# Side-chain changes in an antibody Fv against phosphoribosyl-ATP pyrophosphatase

The target was phosphoribosyl-ATP pyrophosphatase from Sulfolobus acidocaldarius: MSDNVIDKLYSIILDRMKTMKEGSYTVELIKRGKHYVAQKVGEESTEAIIASLVESQQRFVEEVSDLIYHLLVLMALENVTPQDVYKELERRMKK

The starting Fv was: VH: QVQLVQSGAEVKKPGASVKVSCKAFGYTFTGYFIHWVRQAPGQGLEWVGWIWPGSGRANYAQKFQGRVTMTRDTSISTAYMELSRLRSDDTAVYYCARQDPVFGGFDIWGQGTMVTVSS VL: DIQMTQSPSSVSASVGDRVTIACRASESIDFFVNWYQQRPGKAPQLLIYAADLLESGVPSRFSGSGSGTDFTLTINSLQPEDFATYYCQQNKVSPETFGGGTKLEIK

Modelled complex:
Amino acid sequence: MSDNVIDKLYSIILDRMKTMKEGSYTVELIKRGKHYVAQKVGEESTEAIIASLVESQQRFVEEVSDLIYHLLVLMALENVTPQDVYKELERRMKK
Amino acid sequence: QVQLVQSGAEVKKPGASVKVSCKAFGYTFTGYFIHWVRQAPGQGLEWVGWIWPGSGRANYAQKFQGRVTMTRDTSISTAYMELSRLRSDDTAVYYCARQDPVFGGFDIWGQGTMVTVSS
Amino acid sequence: DIQMTQSPSSVSASVGDRVTIACRASESIDFFVNWYQQRPGKAPQLLIYAADLLESGVPSRFSGSGSGTDFTLTINSLQPEDFATYYCQQNKVSPETFGGGTKLEIK
């Protein structure tokens, strides 16, 4: 079992990129391309900010989750893994 | 409240057509695939097809090709499945279900629509 | 199409028991398996997705495991509301095929 939902989610995204499975939202994002996915990240960031300021905690969790998902798709398009990000964050924590 | 509400039960004669509706509430209709799944009395679940409400594009199980049409009306957040040239073995409960965009599970189901085909 | 074979087709168990239901895919589907519970007269409800992740609101007595071709749903300490039919489903490729179901009966 994976202890990290982010890693599992990224694996799903990579599988969809490889297979281009019909009927997948991730595949629809990939077909639209990097420009479109970058726009979605911006939109979800704004929605998370709005949820934080004027909505509920539950709405904030939902919008942050949407943001993380779209960011992972963008990372996959850039060939950047969650491990790359973990290593950078860990480097900052240790020195 | 996120939910899918389907049209009521239908009784049809062989050779007729039926059109089942599935209205979405509480979420962005065009952001989620809608799947149709049927279940004959005492039997398991059988996948019929999907529709992408954003474009109206649909894909059907080979068994139903030529007899099923899936459509939607985005102005009222409603998906439709029409099955033509009905036979007695089309008697089943027909479900619509929303597919989670990330993990792909069917996380919200309609209550089901019983379609009975009898002479 | 990918065939999903569930076993057993039915199981009889008592409240408090541990129950295990198996699902086998005809080819590797990695971890692209969902599990559904269907109570009599009701629509199916998602329990498990991605082989081992619990859907929101699902009790922790439910767990999933497996990868590749062999998958398992486990119910620890069976409760009265758990008597239902359980279906696995693959969603690695279209069409998203279901297993034949496992009916869990009391006693």

The site on the target included a helical face carrying K8, L9, I12, D15 and R16, a loop from K21 to S24, and further helical residues, among them Y25, E28 and Y69. Antibody residues are marked VH or VL and numbered sequentially along each chain, not by an antibody scheme. All structures and binding outcomes here came from a structure prediction model, and none was measured.

## 1. VH V102→F

In the starting design, VH V102 in CDR-H3 rested against target L9 and Y69. Phenylalanine was predicted to bind better, and this mutant became the best design so far. The ring kept Y69 and exchanged L9 for S65, suggesting that a longer side chain reached a useful patch beyond valine's range.

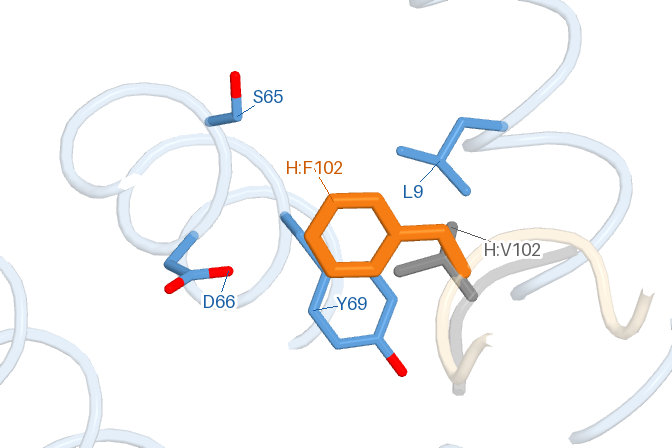
VH V102→F, with the old side chain in gray, the new one in orange, and target L9, S65, D66 and Y69 in blue. Throughout, dashed lines are the polar contacts of just the one model drawn; some don't hold up in repeat predictions, and the text doesn't count them.

## 2. VH F102→Y

Tyrosine added a hydroxyl to VH F102, the ring lying against target S65 and Y69. Predicted binding was about the same, so phenylalanine stayed. The tyrosine contacted Y69 and D66 and formed a hydrogen bond with D66, which may only have repaid the cost of stripping water from both partners.

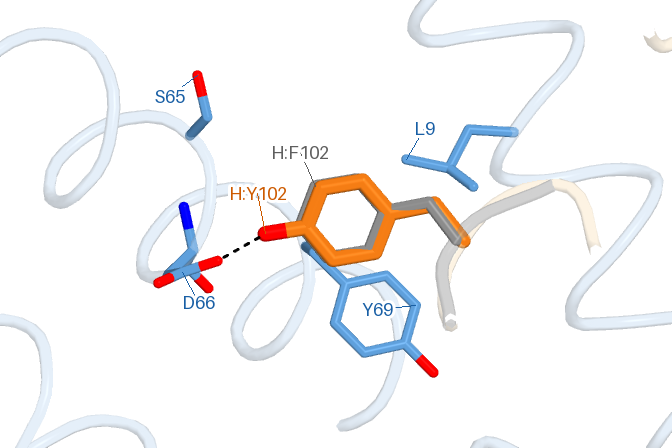
VH F102→Y beside target L9, S65, D66 and Y69.

## 3. VH F103→W

The neighboring CDR-H3 residue, VH F103, covered target V5, L9 and I12 and was enlarged to tryptophan. The calculation had no real preference, and the change was not kept. The indole held those contacts and added K8, while VL F31 lost target S11 and VL L53 lost K8. Extra bulk seemed to redistribute the packing without improving it.

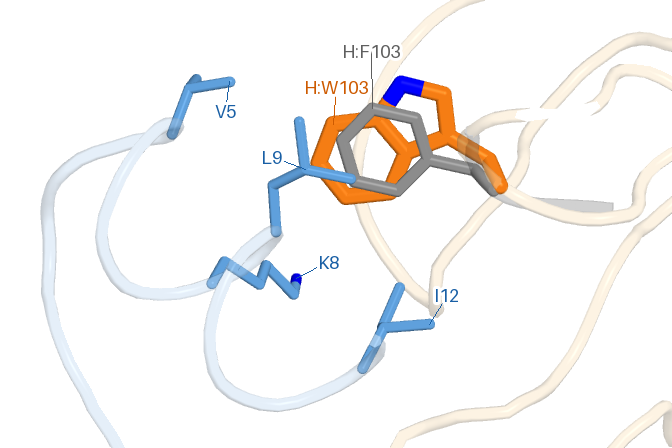
VH F103→W with target V5, K8, L9 and I12.

## 4. VH F102→K

Lysine replaced the VH F102 ring that touched target S65 and Y69. Expected affinity hardly moved, and phenylalanine was retained. Lysine lay along S65, D66 and Y69 and formed a salt bridge with D66. Since phenylalanine, tyrosine and lysine fared alike, reach probably mattered more here than aromaticity.

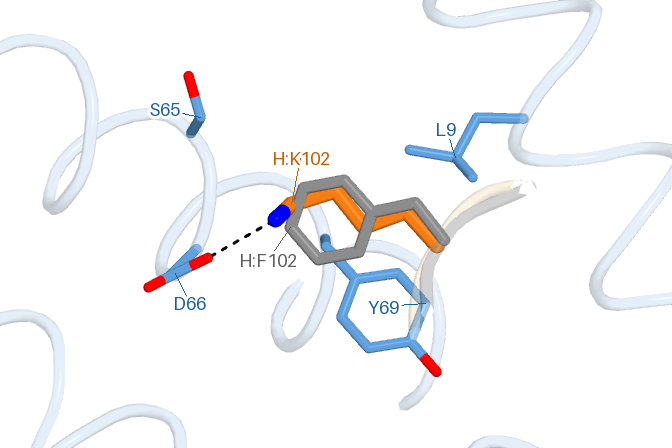
VH F102→K near target L9, S65, D66 and Y69.

## 5. VL D30→N

VL D30 in CDR-L1 sat near another negative charge, target D15, and was changed to its neutral amide. The modelled interface neither improved nor deteriorated, so aspartate remained. Asparagine removed the like-charge pairing but made no lasting contact. Any repulsion had perhaps been weak and screened by solvent.

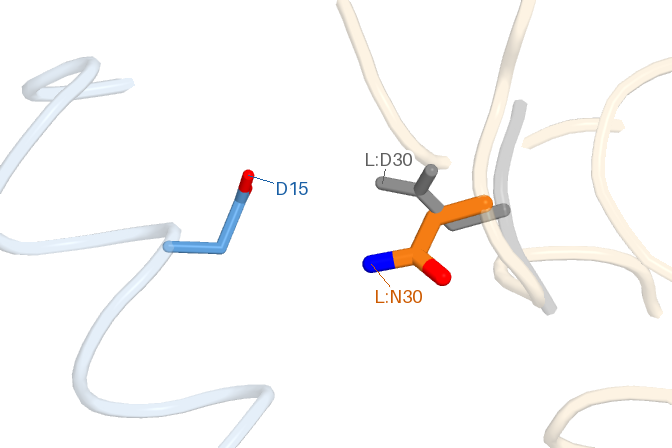
VL D30→N and target D15.

## 6. VL E96→Y

In CDR-L3, VL E96 leaned on target K21 and formed a salt bridge with it. Putting tyrosine there was predicted to diminish binding sharply, and glutamate stayed. The tyrosine made a hydrogen bond to the backbone of target G23, and VL V93 picked up contact with K21. These apparently could not replace the charge pair, although the ring's bulk may also have contributed.

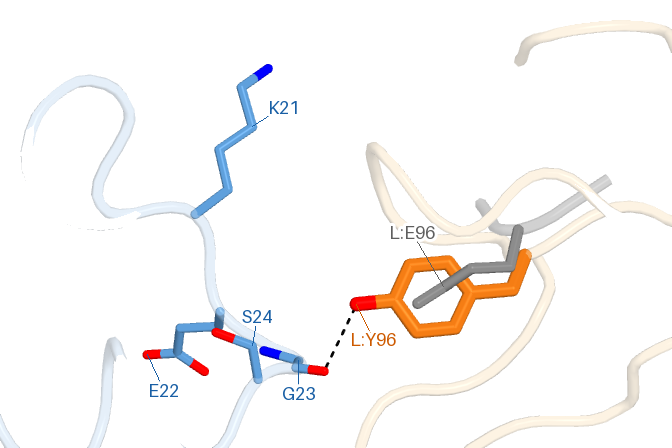
VL E96→Y alongside target K21, E22, G23 and S24.

## 7. VL S94→A

VL S94 in CDR-L3, which only grazed target K21 and E22, became alanine. The mutant was predicted to bind about as well and was set aside. Alanine was just as marginal a contact, so the hydroxyl had probably contributed little.

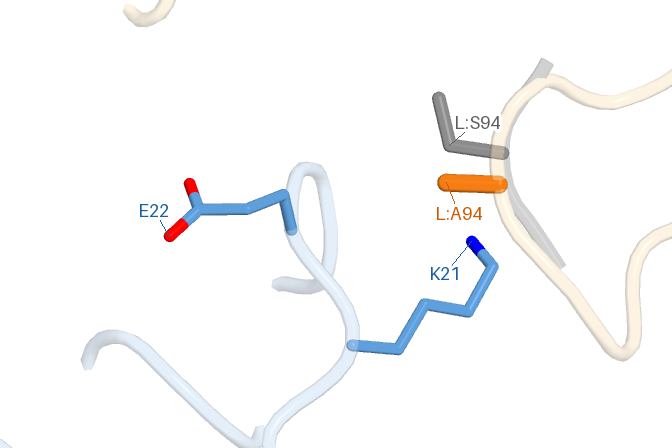
VL S94→A with target K21 and E22.

## 8. VL V93→W

Tryptophan replaced VL V93, a CDR-L3 residue that scarcely reached target K21. This left predicted affinity essentially unchanged, and valine was kept. The indole settled against target T19, but the backbone hydrogen bond from VL K92 to target R16 disappeared. Gain and loss may have cancelled, or both may have been minor.

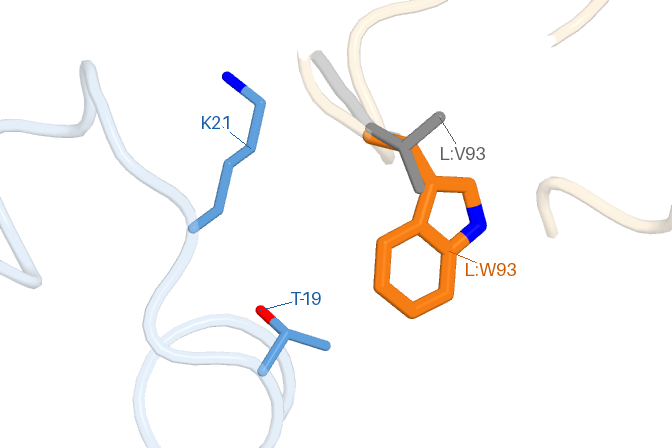
VL V93→W near target T19 and K21.

## 9. VL N91→E

VL N91 in CDR-L3 made a backbone hydrogen bond to target R16 and was changed to glutamate. The calculation neither favored nor disfavored this, so asparagine stayed. The backbone bond survived, but no salt bridge to R16 appeared, which may be why the charge brought no benefit. Elsewhere, VH F102 lost target S65, VL F31 lost target S11, and VL K92 lost its backbone bond to R16.

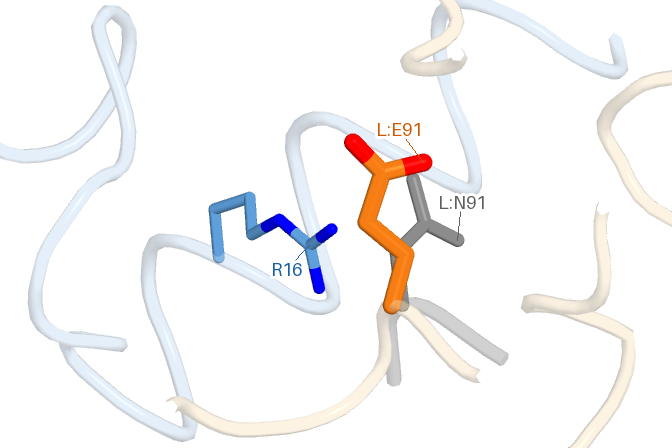
VL N91→E beside target R16.

## 10. VL L53→G

Glycine removed the side chain of VL L53 in CDR-L2, which had rested on target K8. Modelled binding held roughly steady, and the change was not carried forward. Glycine had no persistent contact, while VL F31 gained one with target M1. The leucine's packing therefore looked dispensable or easily compensated.

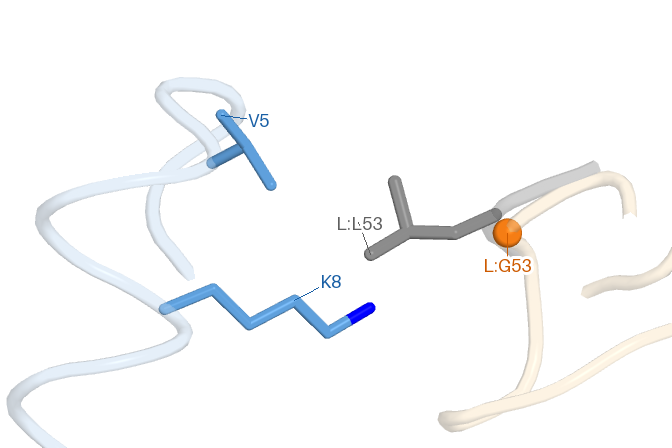
VL L53→G with target V5 and K8.

## 11. VH F103→S

VH F103, the ring over target V5, L9 and I12, was cut down to serine. The modelled interface deteriorated, so phenylalanine remained. Serine did not stay in contact with the target, and VL K92 lost its backbone bond to target R16. That bond had also vanished in mutants 8 and 9 without a net penalty, making the uncovered hydrophobic patch the likelier cause.

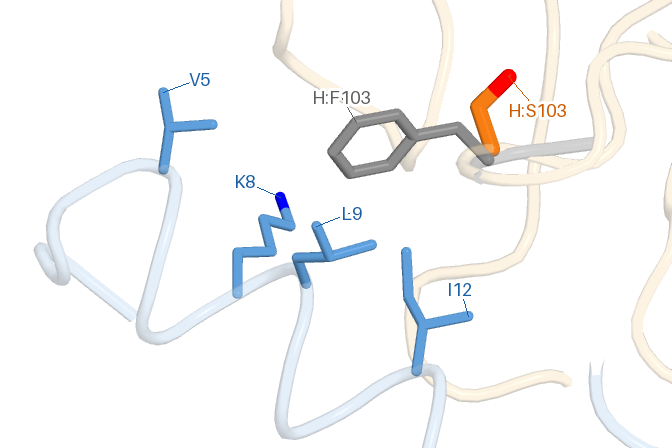
VH F103→S facing target V5, K8, L9 and I12.

## 12. VH F33→M

In CDR-H1, VH F33 lay against target G23, S24 and E28, where the loop met a helix. Methionine was expected to reduce affinity and was not adopted. It retained only the G23 contact. A flexible chain presumably covered this surface less well than a broad, flat ring.

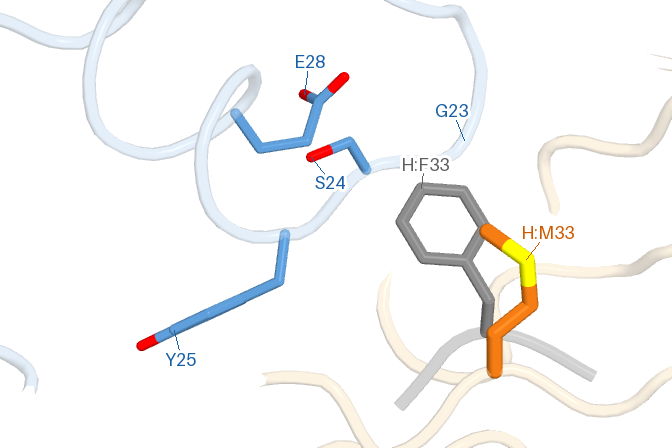
VH F33→M with target G23, S24, Y25 and E28.

## 13. VH P101→N

VH P101 in CDR-H3, which sat against target Y25, became asparagine. The change was predicted to boost binding, and it joined VH F102 in the best design so far. Asparagine also touched Y25, so the contacts did not explain the gain. An effect on the loop's preferred shape was one possibility.

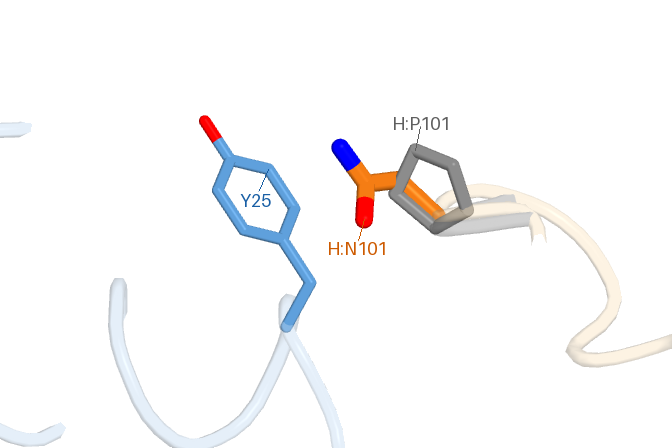
VH P101→N next to target Y25.

## 14. VL K92→Q

Glutamine replaced VL K92 in CDR-L3, which had a salt bridge with target D15 and a backbone hydrogen bond to target R16. Predicted binding was comparable, and lysine stayed. Glutamine preserved the backbone bond and formed a hydrogen bond with D15, suggesting that a neutral polar partner was enough for that aspartate.

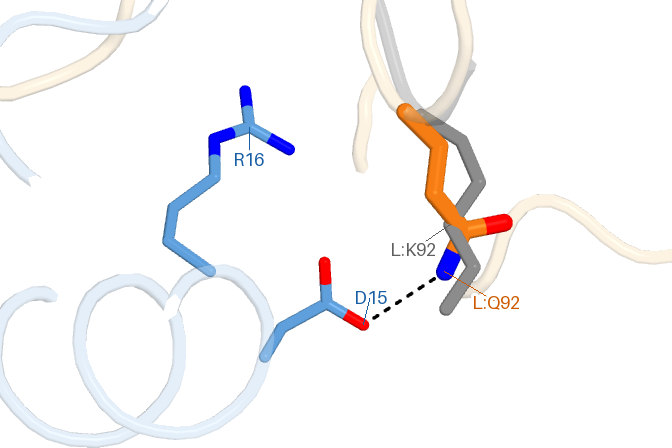
VL K92→Q with target D15 and R16.

## 15. VH N101→A

VH N101, in contact with target Y25, was shortened to alanine. This mutant was disfavored by the calculation, so asparagine was retained. Alanine still touched Y25, again leaving no explanation in the contacts. Because asparagine outperformed both proline and alanine, its advantage probably involved the amide side chain itself and not merely the removal of proline.

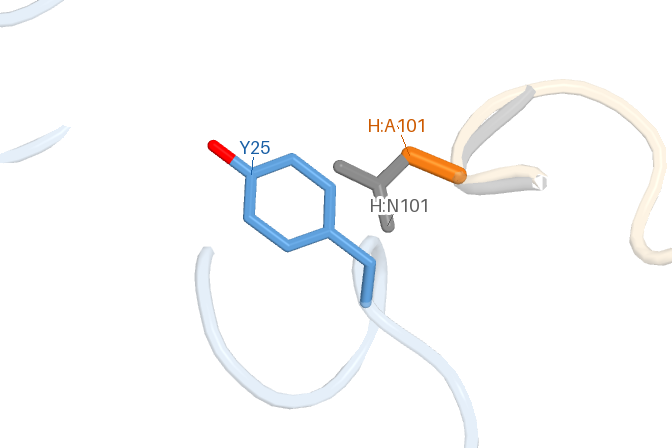
VH N101→A beside target Y25.

## The resulting design and what the target wants

The best design overall carried VH V102→F and VH P101→N. It was predicted to bind far better than the start, and its interface was modelled with confidence.

Its sequence was: VH: QVQLVQSGAEVKKPGASVKVSCKAFGYTFTGYFIHWVRQAPGQGLEWVGWIWPGSGRANYAQKFQGRVTMTRDTSISTAYMELSRLRSDDTAVYYCARQDNFFGGFDIWGQGTMVTVSS VL: DIQMTQSPSSVSASVGDRVTIACRASESIDFFVNWYQQRPGKAPQLLIYAADLLESGVPSRFSGSGSGTDFTLTINSLQPEDFATYYCQQNKVSPETFGGGTKLEIK

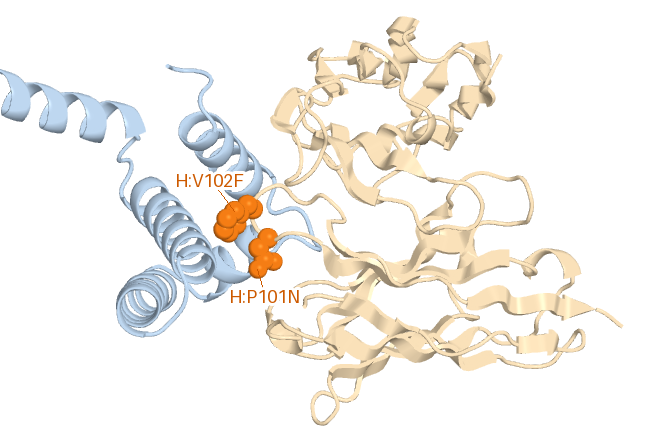
The whole final complex, with the target in pale blue, the Fv in pale orange, and the side chains of VH N101 and VH F102 as orange spheres.

In CDR-H3, the predictions favored asparagine at VH 101 against target Y25, a long side chain at VH 102 reaching the region of target S65, D66 and Y69, and a large aromatic at VH 103 over target L9 and I12. Phenylalanine, tyrosine and lysine all served at VH 102, and phenylalanine or tryptophan at VH 103. Around the target loop, they favored phenylalanine at VH 33 and a glutamate at VL 96 paired with target K21.

The final model also placed VH W50 and VH W52 on the target loop and adjoining helix, and VL F31 and VL F32 around target I12. Salt bridges joined VH R57 to target E22 and E28, and VL D52 to target K8. These positions were never varied, so their importance remained untested.

The changes tried at VL 30, 53 and 91 through 94 made little predicted difference, and an added hydrogen bond or salt bridge did not guarantee a gain. What the predictions argued against was serine at VH 103, methionine at VH 33, valine at VH 102, proline or alanine at VH 101 and, most strongly, trading the glutamate at VL 96 for tyrosine.